# Mutating a nanobody against the UPF0102 protein DES45_104417

The target is the UPF0102 protein DES45_104417 from Hyphomicrobiales.

Target sequence: MRNALERRRATFLRGLGAERVALLFLLMKGYRPLARRYAAAGGEIDLIVMRGDTIAFVEVKARGLMDDALAAITPAKRRRFSRAARAWLSRHPWAATKTWRADAVFVAPRRWPRHLPAAFELEMS

Starting nanobody: QVQLVESGGGLVQAGGSLRLSCAASESIFNFLFMGWFRQAPGPEREFVATIWWSNGNTYYRNSVKGRFTISRDNAKNTVYLQMNNMKPEDTAVYYCAAVHASITARDIKIDYWGQGTQVTVSS

The two are predicted to dock like this:
């Protein structure tokens, strides 16, 4: 029972797409989408969104059933993520006047998404 | 403390040319990018041109492509904006701006702005 339920919950999350859930949640918070699944410079960013003076580069975590998804954003992942953010910024020079921030959205079955602004550091070096 | 000093602004007739200079107080290779922004009467500074060290590329606002050229002189730590075939719409205060290359932070914003130089294009 436990394993079958967990498989159905995982299938449900894949069916909905954790990225889509995260985007809808951010839209409800007043963010506007700029890009999805942006890949560049050997990295990938799940969502790029904007609200007011802030551009957020968003990592969506949907793995596991625990609230420890932030620990899974390793230093190597942060470096790849930051390279992709730098690439996006260089192609969107209008964004230079905005504040740049790395956010996380945790999506888990049967729980509301959790949005953590400024979840980790961007490394522009 | 980094300083950016603009020069070269002034009055020009439509169709004319100006060259703006931005001298940095340290090596331009210490920046992620340098660029030019402008503000006409209104609430926001708009992007004009940038030069990025990470990929060596230049980027331009669409309305200035083919007319404006950003370039650099590494020995003088200076970035230039050559503005040709100028139009009255180019009238603005032009600002030099930069972001330091070694930034690692939770929130990142342009760190350095010049004082601005007025460019006026008369018809």

All structures and binding changes here are computed predictions for each variant, not measurements.

## Round 1: p.Thr104Ser + p.Ile108Val

Predicted binding verdict for p.Thr104Ser + p.Ile108Val in the binder (numbered sequentially along each chain): worsened. In CDR3, Thr104 rests against target Glu121 and Glu123, while Ile108 shares a backbone hydrogen bond with target Trp100 and packs against Trp100, Leu122 and Met124. Shortening both side chains leaves no reliable pose. Thinner packing may be responsible, but neither mutation can be blamed alone. The starting design stays.

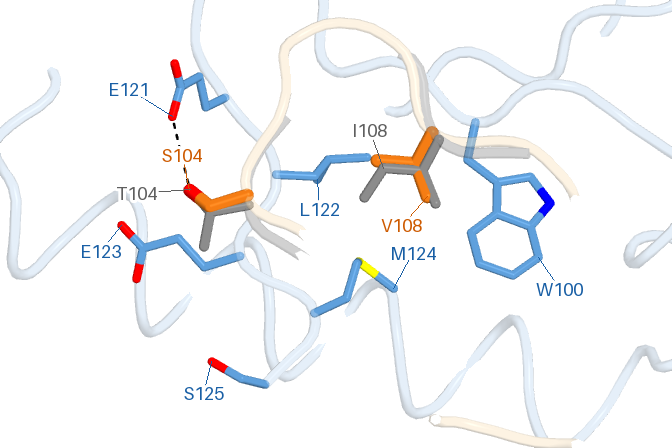
Binder p.Thr104Ser + p.Ile108Val, with old side chains in gray, new ones in orange, and target Trp100 and Glu121 through Ser125 in blue. Dashes in these pictures mark polar contacts in a single prediction; the text goes by what most predictions agree on, which may be fewer bonds.

## Round 2: p.Ser102Pro

The p.Ser102Pro variant, set against the best design so far, is predicted to be a much stronger binder. Ser102 in CDR3 only grazes target Ser125, whereas proline packs against it. Proline also restricts the backbone and may hold the loop in a useful shape. The gain comes despite binder Ala101 losing its backbone hydrogen bond to target Ser125, and binder Arg106 and Ile108 losing contact with target Phe120 and Met124, respectively. Pro102 is carried forward.

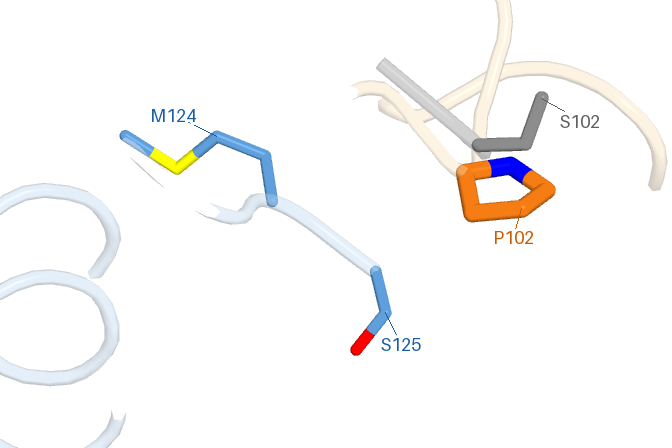
Binder p.Ser102Pro with target Met124 and Ser125.

## Round 3: p.Ile103Arg

Judged against the best design so far, p.Ile103Arg confers diminished predicted binding. Ile103 in CDR3 both packs against target Met124 and pairs with its backbone. Arginine keeps the hydrogen bond but loses the packing, which suggests that a branched hydrocarbon suits this methionine better than a long, charged side chain. A new contact between binder Asp107 and target Arg101 does not make up the difference, and Ile103 stays.

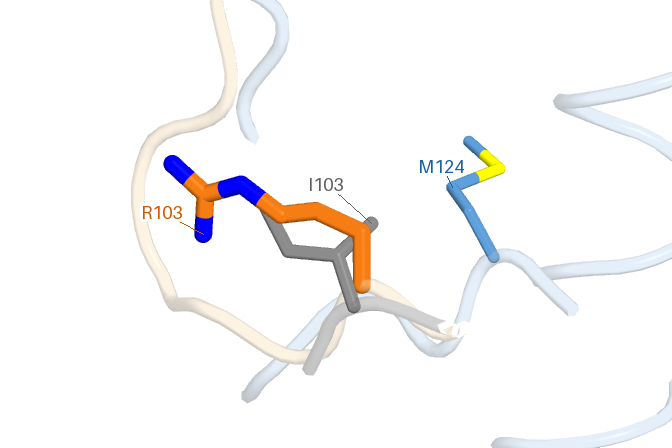
Binder p.Ile103Arg with target Met124.

## Round 4: p.Tyr59Leu + p.Ile110Asp

Modelled binding under p.Tyr59Leu + p.Ile110Asp is severely impaired. Tyr59 in CDR2 lies against target Ser90 and Pro93, and Ile110 in CDR3 against target Ala96, all on a helical surface. The variant cannot be placed with confidence. Losing the broad ring or putting a charge beside alanine could each be costly, but this round does not separate them. Both mutations are dropped.

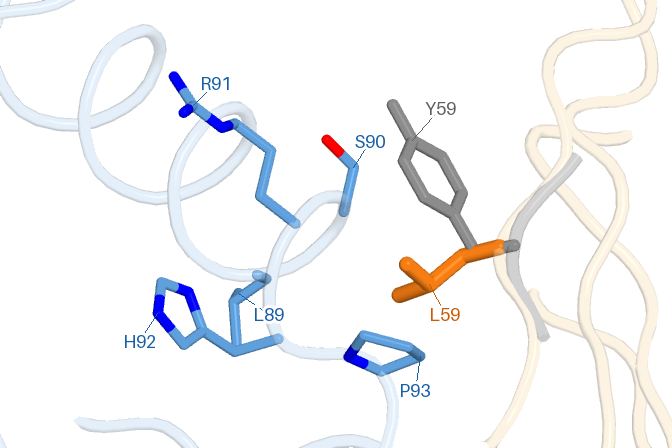
Binder p.Tyr59Leu, laid onto the earlier design's pose, with target Leu89 through Pro93.

## Round 5: p.Lys109Trp

Expected binding after p.Lys109Trp: sharply reduced. Lys109 in CDR3 only brushes target Lys98 and Thr99, yet tryptophan here leaves no dependable pose. Such light contacts do not explain so large a loss, although the missing charge or added bulk may matter. Lys109 stays.

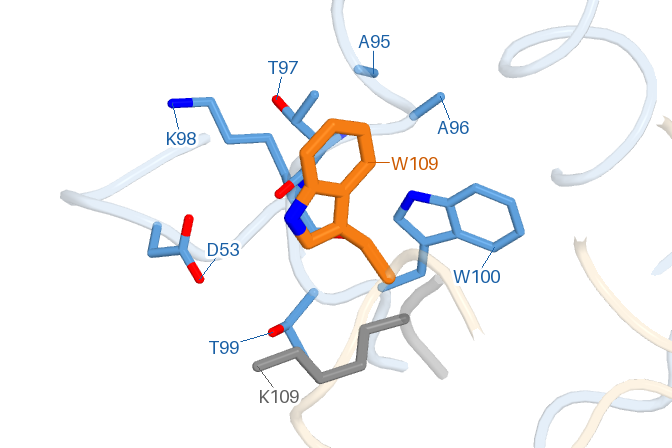
Binder p.Lys109Trp, laid onto the earlier design's pose, with target Asp53 and Ala95 through Trp100.

## Round 6: p.Arg106Tyr

Predicted binding verdict for p.Arg106Tyr in the binder: greatly worsened. Arg106 in CDR3 hydrogen-bonds to the backbone of target loop residues Ala118 and Ala119 and leans on Glu121. With tyrosine, the binder's placement becomes uncertain. A stiff, neutral ring probably cannot reproduce the way arginine offers hydrogen-bond donors at the end of a flexible chain. The mutation is discarded.

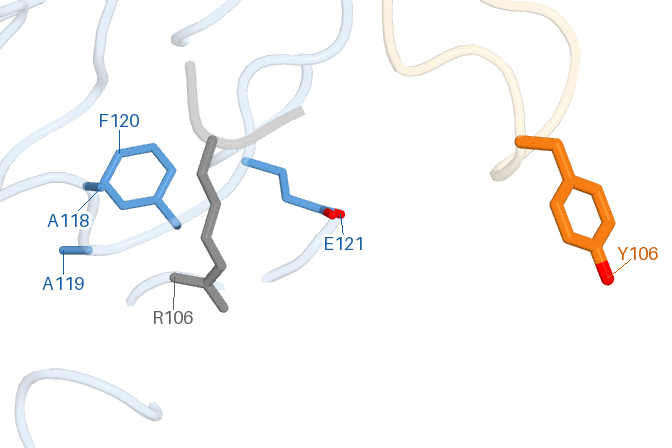
Binder p.Arg106Tyr, overlaid on the earlier design's pose, with target Ala118 through Glu121.

## Round 7: p.Val99Leu

The p.Val99Leu variant, set against the best design so far, is a stronger predicted binder. Val99 in CDR3 touches target Trp100 in the starting design, but by now has no consistent target contact. Leucine reaches farther and packs against that tryptophan. This hydrophobic contact plausibly explains the gain, even though binder Leu32 loses its own contact with the same residue. Leu99 is carried forward alongside Pro102.

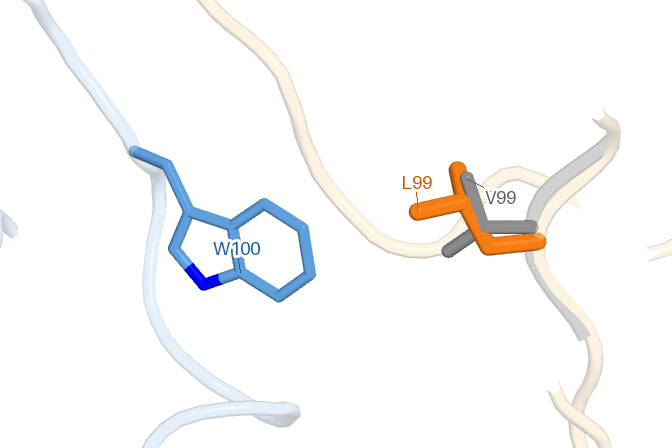
Binder p.Val99Leu with target Trp100.

## Round 8: p.Arg106Met

Judged against the best design so far, p.Arg106Met confers greatly diminished predicted binding. Binder Arg106 still bonds to the backbone of target Ala118 and Ala119, and now lies against both Phe120 and Glu121. Methionine is long and flexible too, yet gives no trustworthy pose. Taken with the tyrosine result, this suggests that the site depends on arginine's charged, hydrogen-bonding tip. Arg106 stays.

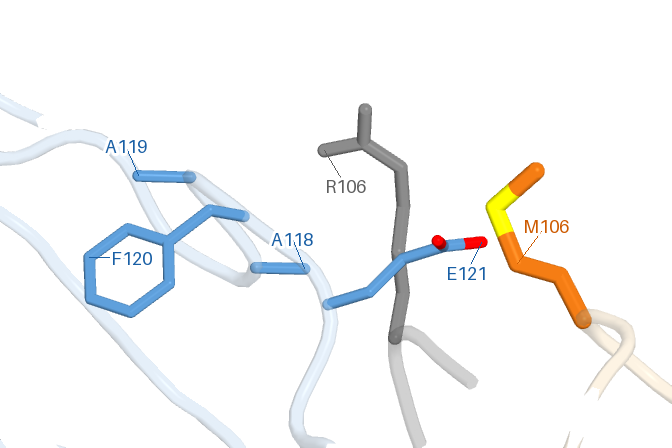
Binder p.Arg106Met, overlaid on the earlier design's pose, with target Ala118 through Glu121.

## Round 9: p.Tyr59Arg + p.Ile108Phe

Computed binding under p.Tyr59Arg + p.Ile108Phe is heavily impaired. Binder Tyr59 covers target Ser90 and Pro93, while binder Ile108 pairs with the backbone of target Trp100 and sits against Trp100 and Leu122. The variant has no convincing bound arrangement. Arginine may be a poor substitute for the ring, or phenylalanine may not fit the space isoleucine fills, but neither is tested alone. Both are dropped.

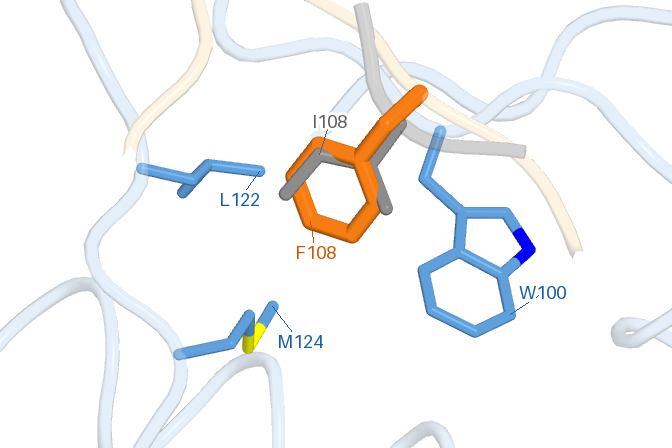
Binder p.Ile108Phe with target Trp100, Leu122 and Met124.

## Round 10: p.Leu32Asn + p.Pro102Tyr

Expected binding after p.Leu32Asn + p.Pro102Tyr: much reduced. Leu32 in CDR1 rests on target Arg86, and Pro102 in CDR3 on target Ser125. Once both change, the pose is too uncertain to read new contacts. Asparagine offers less nonpolar surface and tyrosine removes proline's backbone constraint, so either or both could account for the decline. Neither is kept.

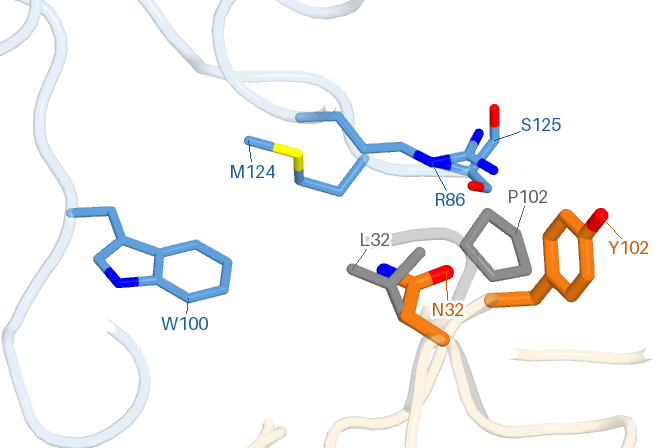
Binder p.Leu32Asn + p.Pro102Tyr, laid onto the earlier design's pose, with target Arg86, Trp100, Met124 and Ser125.

## Round 11: p.Trp52Gln

Predicted binding verdict for p.Trp52Gln in the binder: far worse. Trp52 in CDR2 lies across Leu89 and Ser90 on a target helix, and the glutamine variant finds no reliable placement. The smaller, polar amide probably cannot cover the leucine as the broad indole ring does. Trp52 stays.

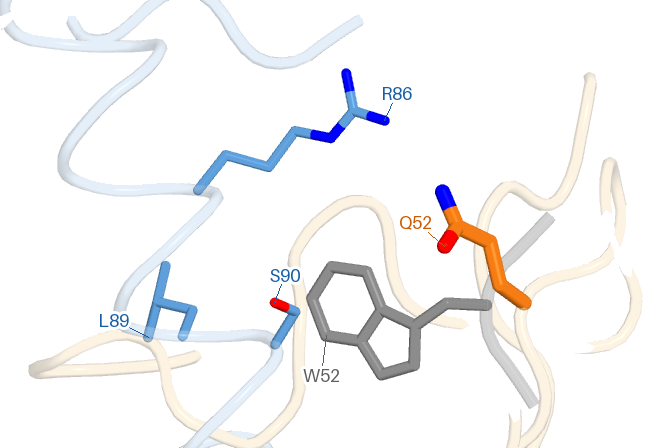
Binder p.Trp52Gln, overlaid on the earlier design's pose, with target Arg86, Leu89 and Ser90.

## Round 12: p.Lys109Tyr

The p.Lys109Tyr variant, set against the best design so far, is modelled as a much weaker binder. At this stage binder Lys109 forms a salt bridge with target Asp53. Neutral tyrosine cannot form one, and its complex is uncertain. The bridge may be only part of the reason, since it is not seen going into round 5, where tryptophan also fares badly. A preference for a slender, positive side chain over an aromatic one fits both results. Lys109 is retained.

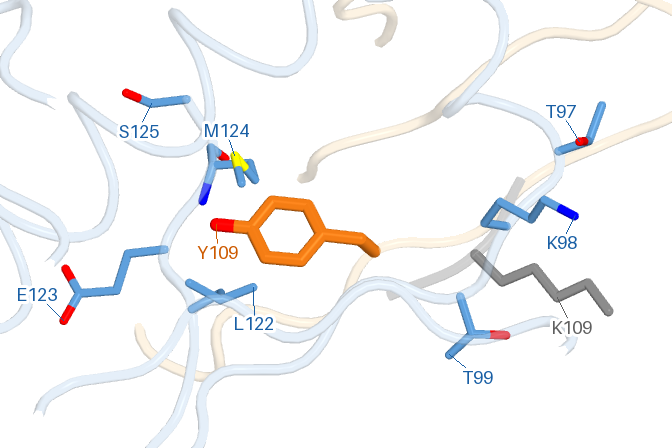
Binder p.Lys109Tyr, laid onto the earlier design's pose, with target Thr97 through Thr99 and Leu122 through Ser125.

## Round 13: p.Trp53Leu + p.Asp107Leu

Judged against the best design so far, p.Trp53Leu + p.Asp107Leu confers improved predicted binding. Position 53 in CDR2 makes no lasting target contact with either side chain. In CDR3, Asp107 touches target Thr99, and Leu107 extends that packing to target Arg101. Leucine may suit the nonpolar parts of these strand residues, but the credit cannot be divided between the mutations. Both are carried forward.

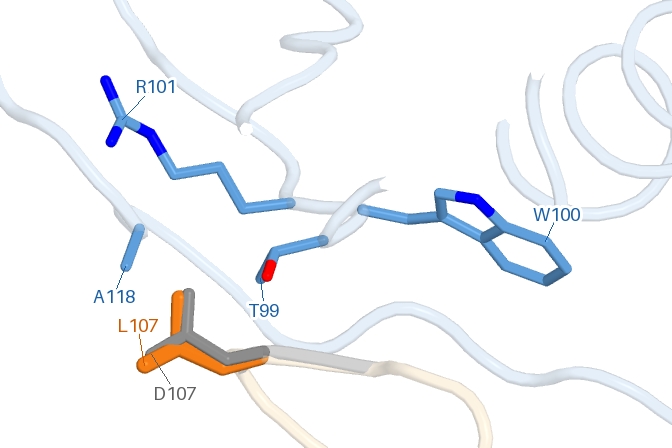
Binder p.Asp107Leu with target Thr99, Trp100, Arg101 and Ala118.

## Round 14: p.Ala105Ser

Modelled binding under p.Ala105Ser is essentially preserved. Ala105 in CDR3 shares a backbone hydrogen bond with target Leu122, and serine does the same. Because the contact runs through the main chain, the added hydroxyl seems to matter little. The best design so far keeps Ala105.

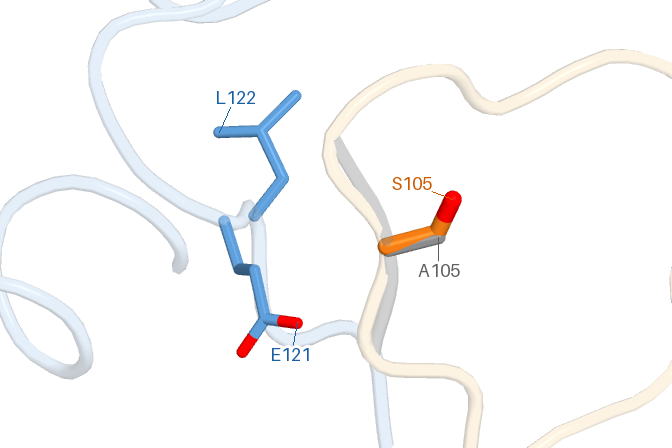
Binder p.Ala105Ser with target Glu121 and Leu122.

## Round 15: p.Ala101Arg

Expected binding after p.Ala101Arg: about unchanged. Ala101 in CDR3 makes only glancing contact with target Met124. Arginine brings a positive charge near target Arg86, but any repulsion has little apparent cost, perhaps because both side chains are flexible. Ala101 stays.

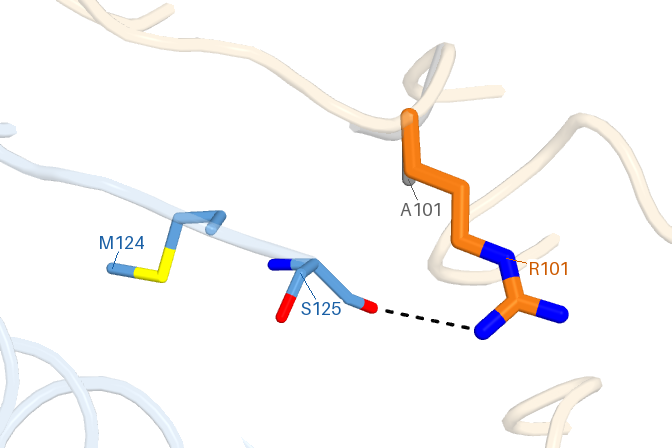
Binder p.Ala101Arg with target Met124 and Ser125.

## The resulting design

The best design overall carries p.Trp53Leu + p.Val99Leu + p.Ser102Pro + p.Asp107Leu. Its interface is modelled with confidence, and its predicted binding is far better than that of the starting nanobody.

Final sequence: QVQLVESGGGLVQAGGSLRLSCAASESIFNFLFMGWFRQAPGPEREFVATIWLSNGNTYYRNSVKGRFTISRDNAKNTVYLQMNNMKPEDTAVYYCAALHAPITARLIKIDYWGQGTQVTVSS

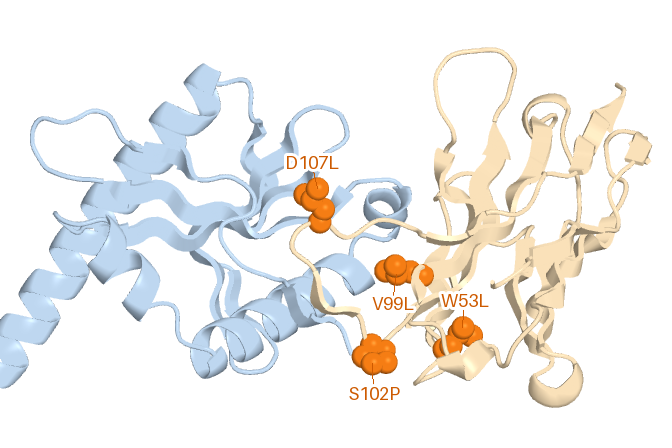
The whole final complex, with the target in pale blue, the binder in pale orange and side chains that differ from the start as orange spheres.

## What this target wants from a binder

The predictions favor a CDR3 that pairs with the target's strands, with backbone hydrogen bonds from binder Ile103, Ala105 and Ile108 to target Met124, Leu122 and Trp100, respectively. Around that pairing they favor nonpolar packing: Leu99 against target Trp100, Pro102 against target Ser125 and Ile103 against target Met124. Leu107 against target Thr99 and Arg101 may also help, though it is tested only together with binder Leu53. Serine at binder position 105 and arginine at 101 are tolerated without clear benefit.

Positive side chains are favored at binder Arg106, which bonds to the target backbone at Ala118 and Ala119, and at Lys109, which can reach target Asp53. On the target's helical surface, the predictions favor the large aromatic ring of binder Trp52 over Arg86, Leu89 and Ser90. Binder Phe33, Phe37, Phe47 and Tyr59 extend the aromatic cover across target Pro93, Trp94, Ala96 and Thr97, although none is tested individually.

The predictions argue against aromatics at binder position 109, tyrosine or methionine at 106, glutamine at 52 and arginine at 103. Replacements of binder Leu32, Tyr59, Thr104, Ile108 and Ile110 appear only in unfavorable pairs, so keeping these residues is prudent, while their separate contributions remain unknown.